Q: A phenylalanine, set in a loop between two helices, marks the binding site on this target, a PF01934 family protein from Leptospira.

The target sequence is: MQRDFGAYLQDIVDSINEIEKFTAGINSKSIFLNNIEKKRAVERDIEIIGEAVKKLPDSIRSLHPEIEWKKIAGIRDILAHGYFSIDDDIIWDIVKNRLASLKEACSDLLKHPDY

The starting design, a minibinder of 94 residues, is: MEKEIENMTKEELVEYVKEVLENHPALADWVKDYGMNEQEAIYRAALQYLIDRGFSEEDLKELKEAYEKYKNLPEEEVAEKMLKALRKIIRRRQ

Backbone model:
Amino acid sequence: MQRDFGAYLQDIVDSINEIEKFTAGINSKSIFLNNIEKKRAVERDIEIIGEAVKKLPDSIRSLHPEIEWKKIAGIRDILAHGYFSIDDDIIWDIVKNRLASLKEACSDLLKHPDY
Amino acid sequence: MEKEIENMTKEELVEYVKEVLENHPALADWVKDYGMNEQEAIYRAALQYLIDRGFSEEDLKELKEAYEKYKNLPEEEVAEKMLKALRKIIRRRQ
Repeated sequence: MQRDFGAYLQDIVDSINEIEKFTAGINSKSIFLNNIEKKRAVERDIEIIGEAVKKLPDSIRSLHPEIEWKKIAGIRDILAHGYFSIDDDIIWDIVKNRLASLKEACSDLLKHPDY
Repeated sequence: MEKEIENMTKEELVEYVKEVLENHPALADWVKDYGMNEQEAIYRAALQYLIDRGFSEEDLKELKEAYEKYKNLPEEEVAEKMLKALRKIIRRRQ
């Protein structure tokens, strides 16, 4: 399996699992944002997710059109440029609202090995 | 960047925000999801300018307070108020 798309999918799932561990029991945006070390770790995992999504071909991403693949793939560029002060809003939204469906989609793609 | 926000006219700041969103579709999609209006985008651009330059939380709160007072004005007037607050904050540190 050349340029193993399964490896990118696994990177996404592993990074989501790590974020879930970092944010376990955190239900307040303010509490999360004030924990600088956890926030930085989550940011790193979100960047890994964004980079891995960029490497997935459209043929794979189209199997789960409910996932906003382009918004996720673009997140690293948003975090790197810093044009608007919305980075914390994006990070919190991903943590609270977008990881579960992304993890389910990637796990499903990993279970379909026959190409 | 090539032109610092503190040196823009209110018209230039409004145009800057529009150009950033036009040139960064992923950011524009996130902004749209949050229901962010043009006035808030103008405020957040000015806020990011101060964040990038290491201004204190009190300085950032001062900009936020100005925004909360004027946020219902037309976008060019919000830009004018943000520029005035931003310049005051910057000059105080100089």

How do the two meet?

A: The structures and the binding outcomes drawn from them are all computed, not measured. That phenylalanine is the target's F84, and side chains from the binder's first three helices gather around it. Binder helix 2 also lies against the target's helices, where I78, I90 and I94 offer a hydrophobic surface bordered by charged residues.

Q: The first step is Y16L+Q48H on the binder. What happens?

A: The variant is predicted to bind far more weakly. Y16, in helix 1, only grazes the target's Y83, while Q48, in helix 3, rests against the target loop from G82 to F84. The variant cannot be placed reliably, so its contacts are unknown and neither substitution can be singled out. The start remains the running best.

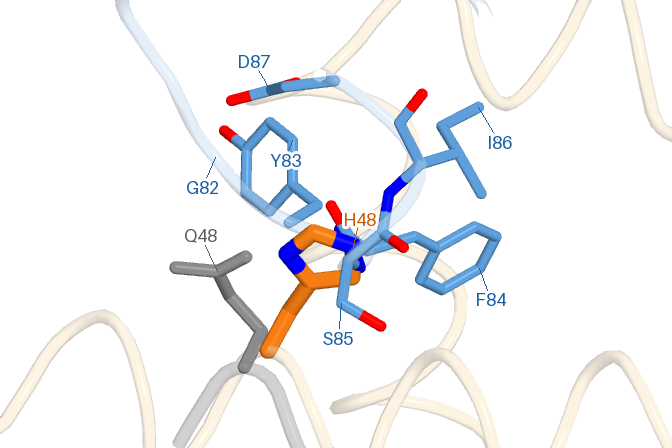
Q48H laid onto the earlier pose beside target residues G82 to D87, with the old side chain gray, the new one orange and the target blue. These views use one predicted model apiece and draw its polar contacts as dashes; a bond that most other predictions lack is treated as absent in the text.

Q: What about D52Q, in helix 3?

A: It gives a better predicted binder and becomes the running best. The position is peripheral: aspartate brushes the target's G82, and the uncharged glutamine brushes H81. Elsewhere, binder H24 and Y34 gain hydrogen bonds to target D77 and D93, respectively, while some packing and a backbone hydrogen bond are lost. The local contacts alone do not explain the gain.

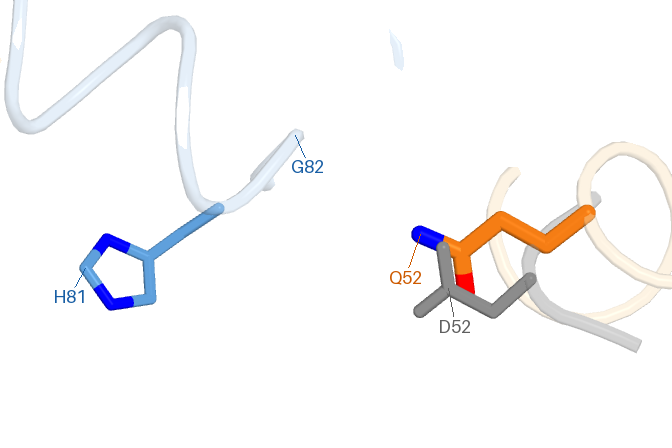
D52Q with the target's H81 and G82.

Q: How does V31E, in helix 2, fare?

A: It is predicted to destabilize the complex greatly. V31 lies against the target's F84, and with glutamate there is no trustworthy arrangement to inspect. Burying a carboxylate beside an aromatic ring is probably too costly, since it gives up water without gaining a polar partner.

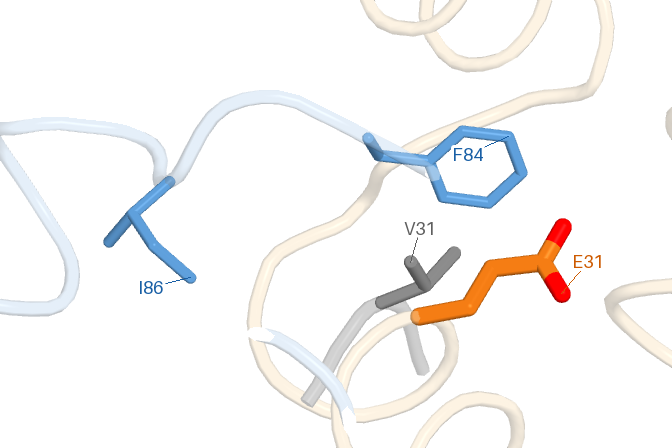
V31E with the target's F84 and I86.

Q: And R44L, in helix 3?

A: Predicted binding is much worse. R44 hydrogen-bonds to the backbone of the target's F84 and S85, leans on F84 and forms a salt bridge with D89. The variant has no dependable placement. Leucine's side chain can make none of those polar interactions, which plausibly accounts for the loss.

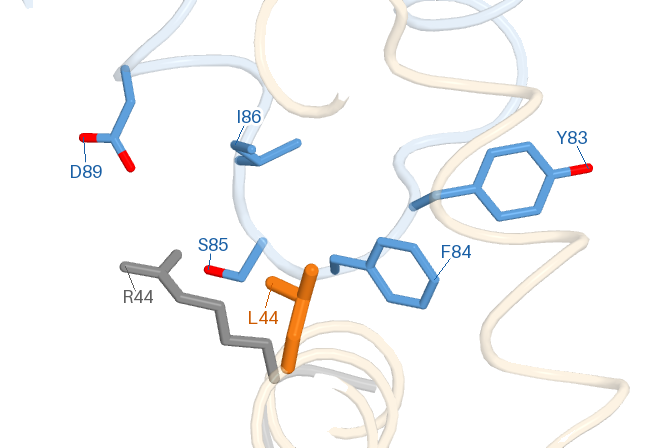
R44L laid onto the earlier pose, near the target's F84, S85 and D89.

Q: What comes of A41L+I51K, both in helix 3?

A: The pair is predicted to bind more tightly and joins D52Q in the running best. A41 hardly reaches the target's F84, whereas leucine sits against it. Position 51 only skims target S85, before and after. Binder L27 and W30 regain contact with target I86 and I78, though a few other contacts lapse. Fuller packing around F84 is a reasonable explanation, but this step does not separate the two substitutions.

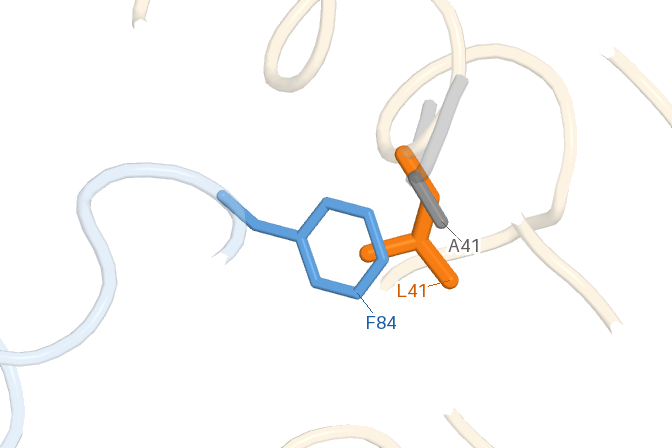
A41L with the target's F84.

Q: What does W30K do in helix 2?

A: It makes a far poorer predicted binder. W30 spreads across the target's K71, I75, I78, I90, I94 and R98 and hydrogen-bonds to the K71 backbone. Lysine keeps only the contact with I78. A thin, charged chain seems a poor replacement for a broad ring on a hydrophobic patch flanked by positive residues.

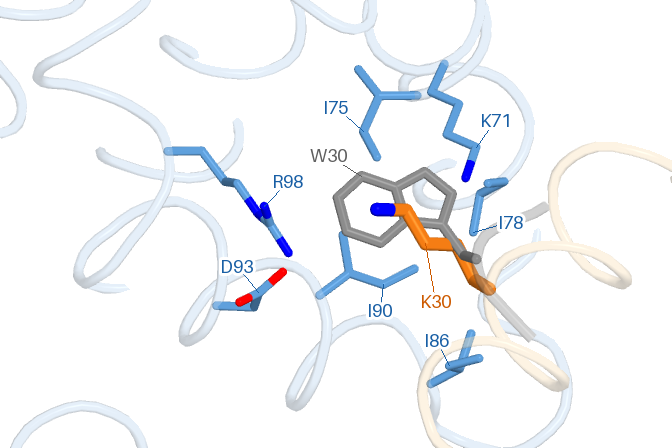
W30K among target residues including K71, I78, I90 and R98.

Q: And A45L, back in helix 3?

A: This substitution is predicted to stabilize the complex, and it is carried forward. Both alanine and leucine touch the target's F84, but the larger side chain presumably encloses the ring more completely. Nearby, binder V31 gains contact with F84, L47 meets target S85, and the backbone of Q48 hydrogen-bonds to S85.

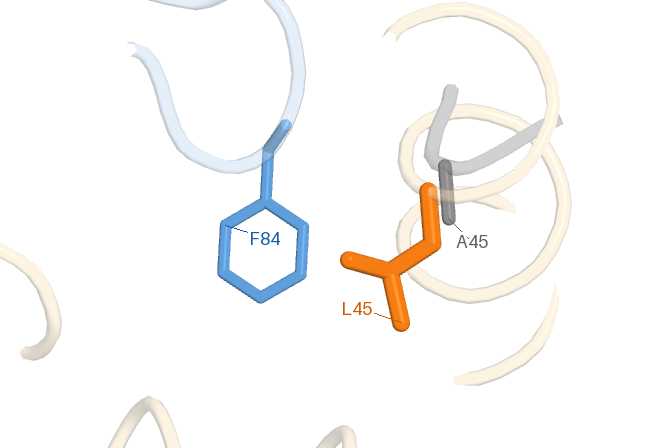
A45L with the target's F84.

Q: What follows from L45I at the same position?

A: Predicted binding is essentially unchanged, and the running best keeps leucine. Isoleucine contacts the target's F84 as leucine does. Taken with the alanine result, this suggests that hydrophobic bulk matters more here than where the side chain branches.

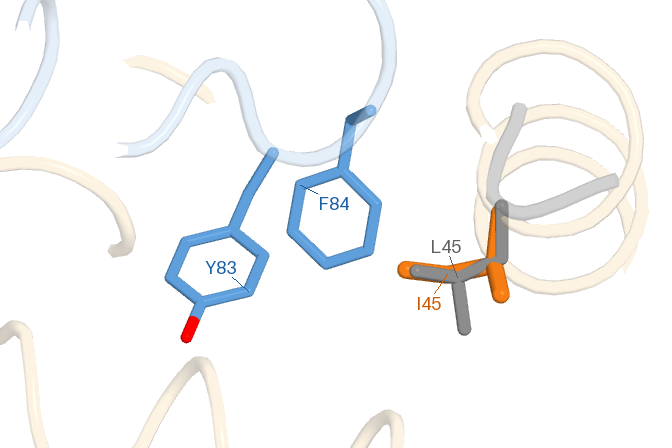
L45I with the target's Y83 and F84.

Q: How about H24N+M36L, both in binder loops?

A: Together they are predicted to bind worse. H24 hydrogen-bonds to the target's D77 and rests on Y83, while asparagine loses the bond and scarcely reaches the ring. M36 lies against target I86, which leucine only grazes. Binder W30 also loses target I78, among other changes. Both replacements appear to fall short of their partners, so either could be responsible.

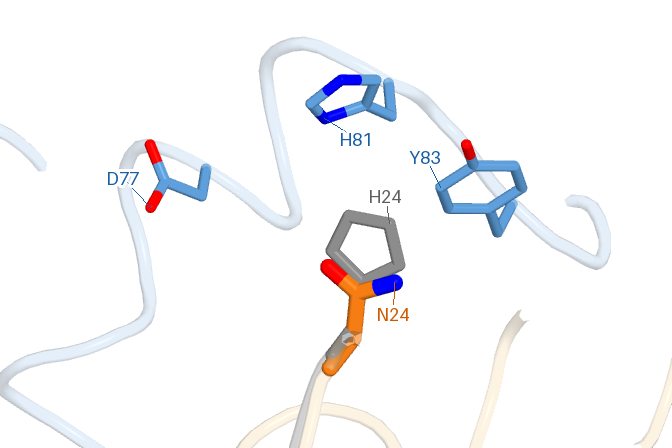
H24N with the target's D77, H81 and Y83.

Q: What is the result of L27Y+R44I?

A: Much weaker binding is predicted, with no credible docked arrangement. In the running best, L27 of helix 2 nestles among the target's I78, Y83 and F84, where tyrosine may be too large. Isoleucine cannot supply R44's salt bridge or side-chain hydrogen bonds. Since R44L alone is already very damaging, the tyrosine's share is unclear.

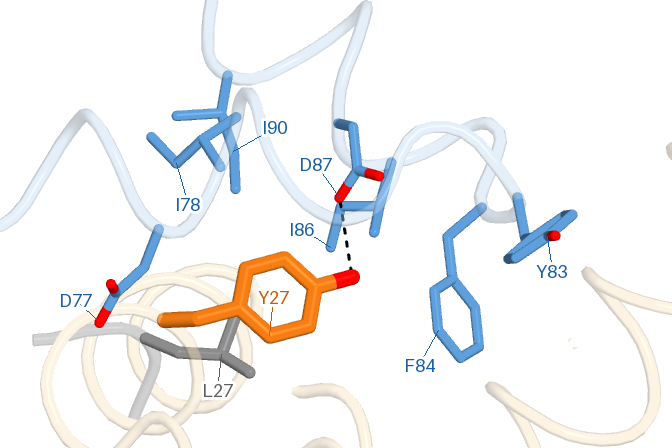
L27Y among target residues including I78, Y83 and F84.

Q: And Y34L+R44Q?

A: That variant is a poorer predicted binder. Y34, in helix 2, contacts the target's I86, I90 and D93 and hydrogen-bonds to D93, whereas leucine touches only D89. Q44 stays against the target loop, with a backbone-to-backbone hydrogen bond to S85, but the salt bridge to D89 is gone. The setback is smaller than with R44L, hinting that a polar residue is better tolerated at 44, though other positions differ too.

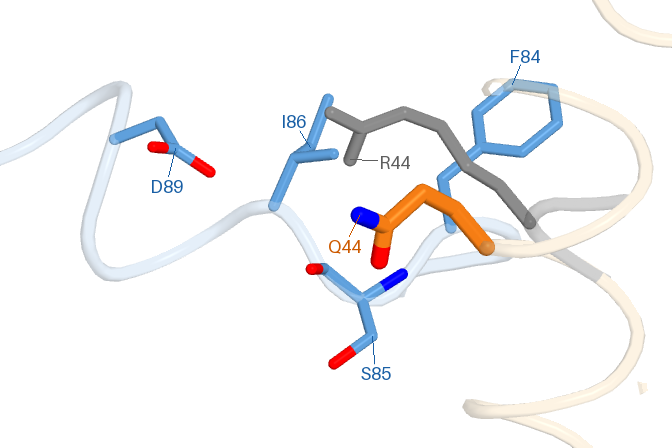
R44Q with the target's F84, S85, I86 and D89.

Q: How does W30F compare with the running best?

A: It is predicted to bind far worse. Phenylalanine touches the target's G74, I75 and I78 but gives up tryptophan's contacts with K71, I90, I94 and R98, and it has no ring NH to donate to the K71 backbone. The binder shifts, and its H24 loses the bond to target D77. An aromatic ring alone is apparently not enough.

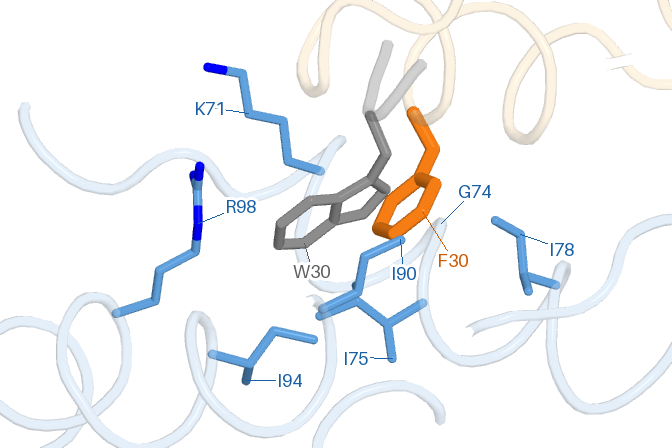
W30F among target residues including K71, G74, I75 and I78.

Q: And W30S?

A: A large destabilization of the complex is predicted. Serine touches the target's G74 and hydrogen-bonds to D77, in place of all of tryptophan's contacts. The binder again sits differently, with its H24 bonding to target Y83 instead of D77. The new polar contacts probably cannot make up for the hydrophobic surface that tryptophan covers.

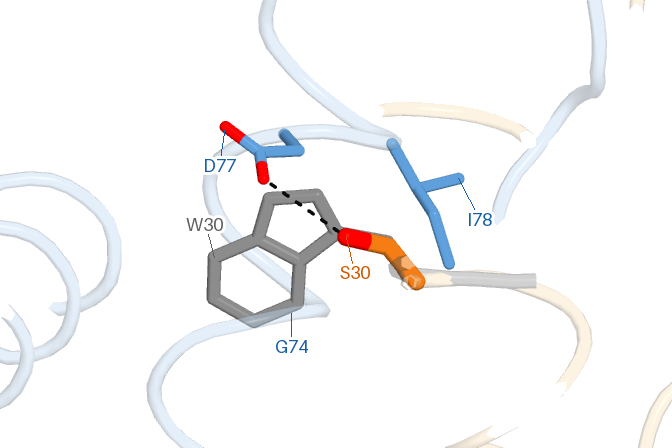
W30S, with the old binder laid onto the new pose, beside the target's G74, D77 and I78.

Q: What happens with V17L+R44A?

A: The result is a much poorer predicted binder, whose position on the target is uncertain. V17, in helix 1, touches the target's F84, and leucine might crowd that spot. Alanine at 44 removes the group that engages the target's loop backbone and D89. That loss fits the other R44 variants, but the effect of V17L is not isolated.

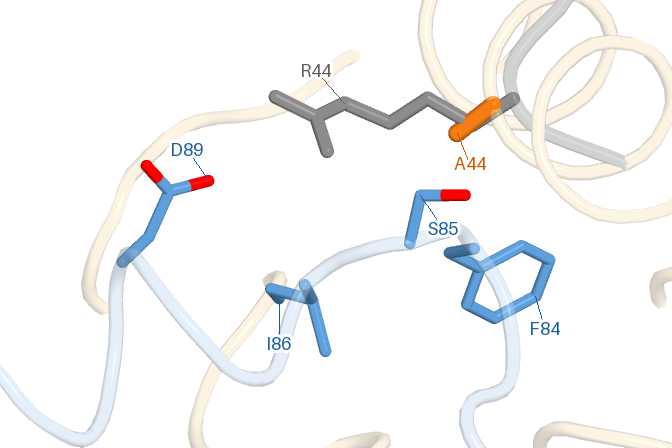
R44A laid onto the earlier pose, near the target's F84, S85, I86 and D89.

Q: What about V20T+L41E?

A: These are predicted to weaken binding sharply. Threonine, in helix 1, keeps valine's contacts with the target's Y83 and F84, while glutamate at 41 nearly loses the contact that leucine makes with F84. Binder H24 gains a hydrogen bond to target Y83. Both substitutions add polarity around the phenylalanine, a likely cause, though their shares cannot be separated.

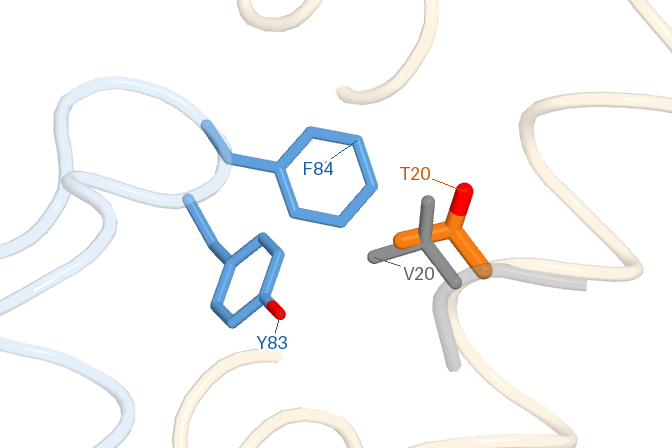
V20T with the target's Y83 and F84.

Q: Where does W30Y fall?

A: It is predicted to bind more weakly, though the drop is smaller than for the other W30 substitutions. Tyrosine retains contact with the target's K71, I78 and I90, but loses I75, I94, R98 and the hydrogen bond to the K71 backbone. It seems to fill only part of tryptophan's footprint.

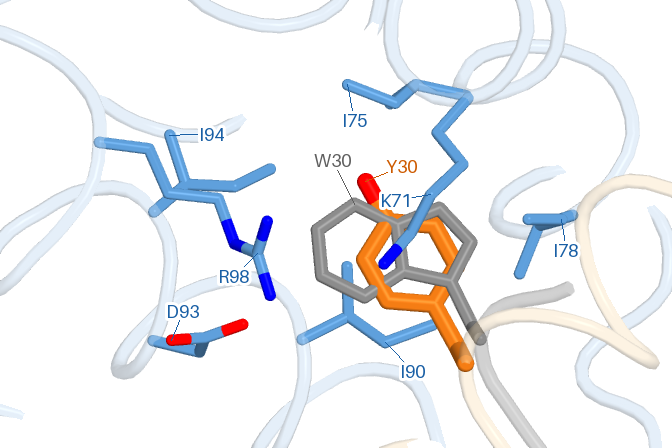
W30Y among target residues including K71, I78, I90 and I94.

Q: And Q48L, in helix 3?

A: Worse binding is predicted, so glutamine stays. Leucine still rests on the target's Y83, and its backbone still bonds to S85. However, glutamine's hydrogen bond to the F84 backbone disappears, and binder L47 loses touch with target S85. The amide probably matters because it satisfies a polar group on the loop.

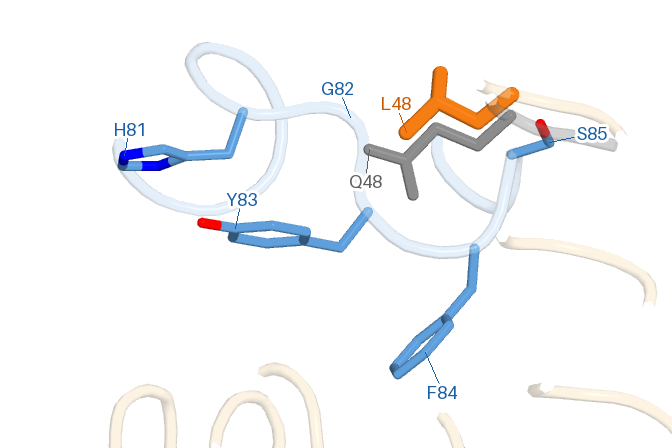
Q48L beside target residues H81 to S85.

Q: Which design is best overall?

A: The one carrying A41L+A45L+I51K+D52Q, which is predicted to bind far more tightly than the start and has a confidently modelled interface.

Its sequence is: MEKEIENMTKEELVEYVKEVLENHPALADWVKDYGMNEQELIYRLALQYLKQRGFSEEDLKELKEAYEKYKNLPEEEVAEKMLKALRKIIRRRQ

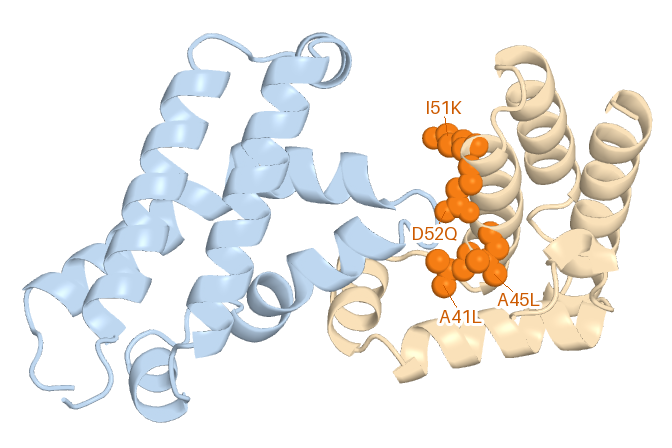
The whole final complex, with the target pale blue, the binder pale orange and the side chains that differ from the start as orange spheres.

Q: So what does this target want from a binder?

A: The predictions favor a hydrophobic pocket around the target's F84, built from binder V17, V20, L21, L27, V31, L41 and L45, with isoleucine serving about as well at 45. Against the target's helices they favor tryptophan at binder position 30, which combines broad coverage with a hydrogen bond to the backbone.

Around that core, they favor polar side chains with specific partners: binder R44 for the target's loop backbone and D89, Q48 for the F84 backbone, and probably H24 for D77 and Y34 for D93, although those two are only changed alongside other substitutions. They disfavor glutamate in the pocket around F84, smaller replacements for W30, and hydrophobic replacements for R44 or Q48.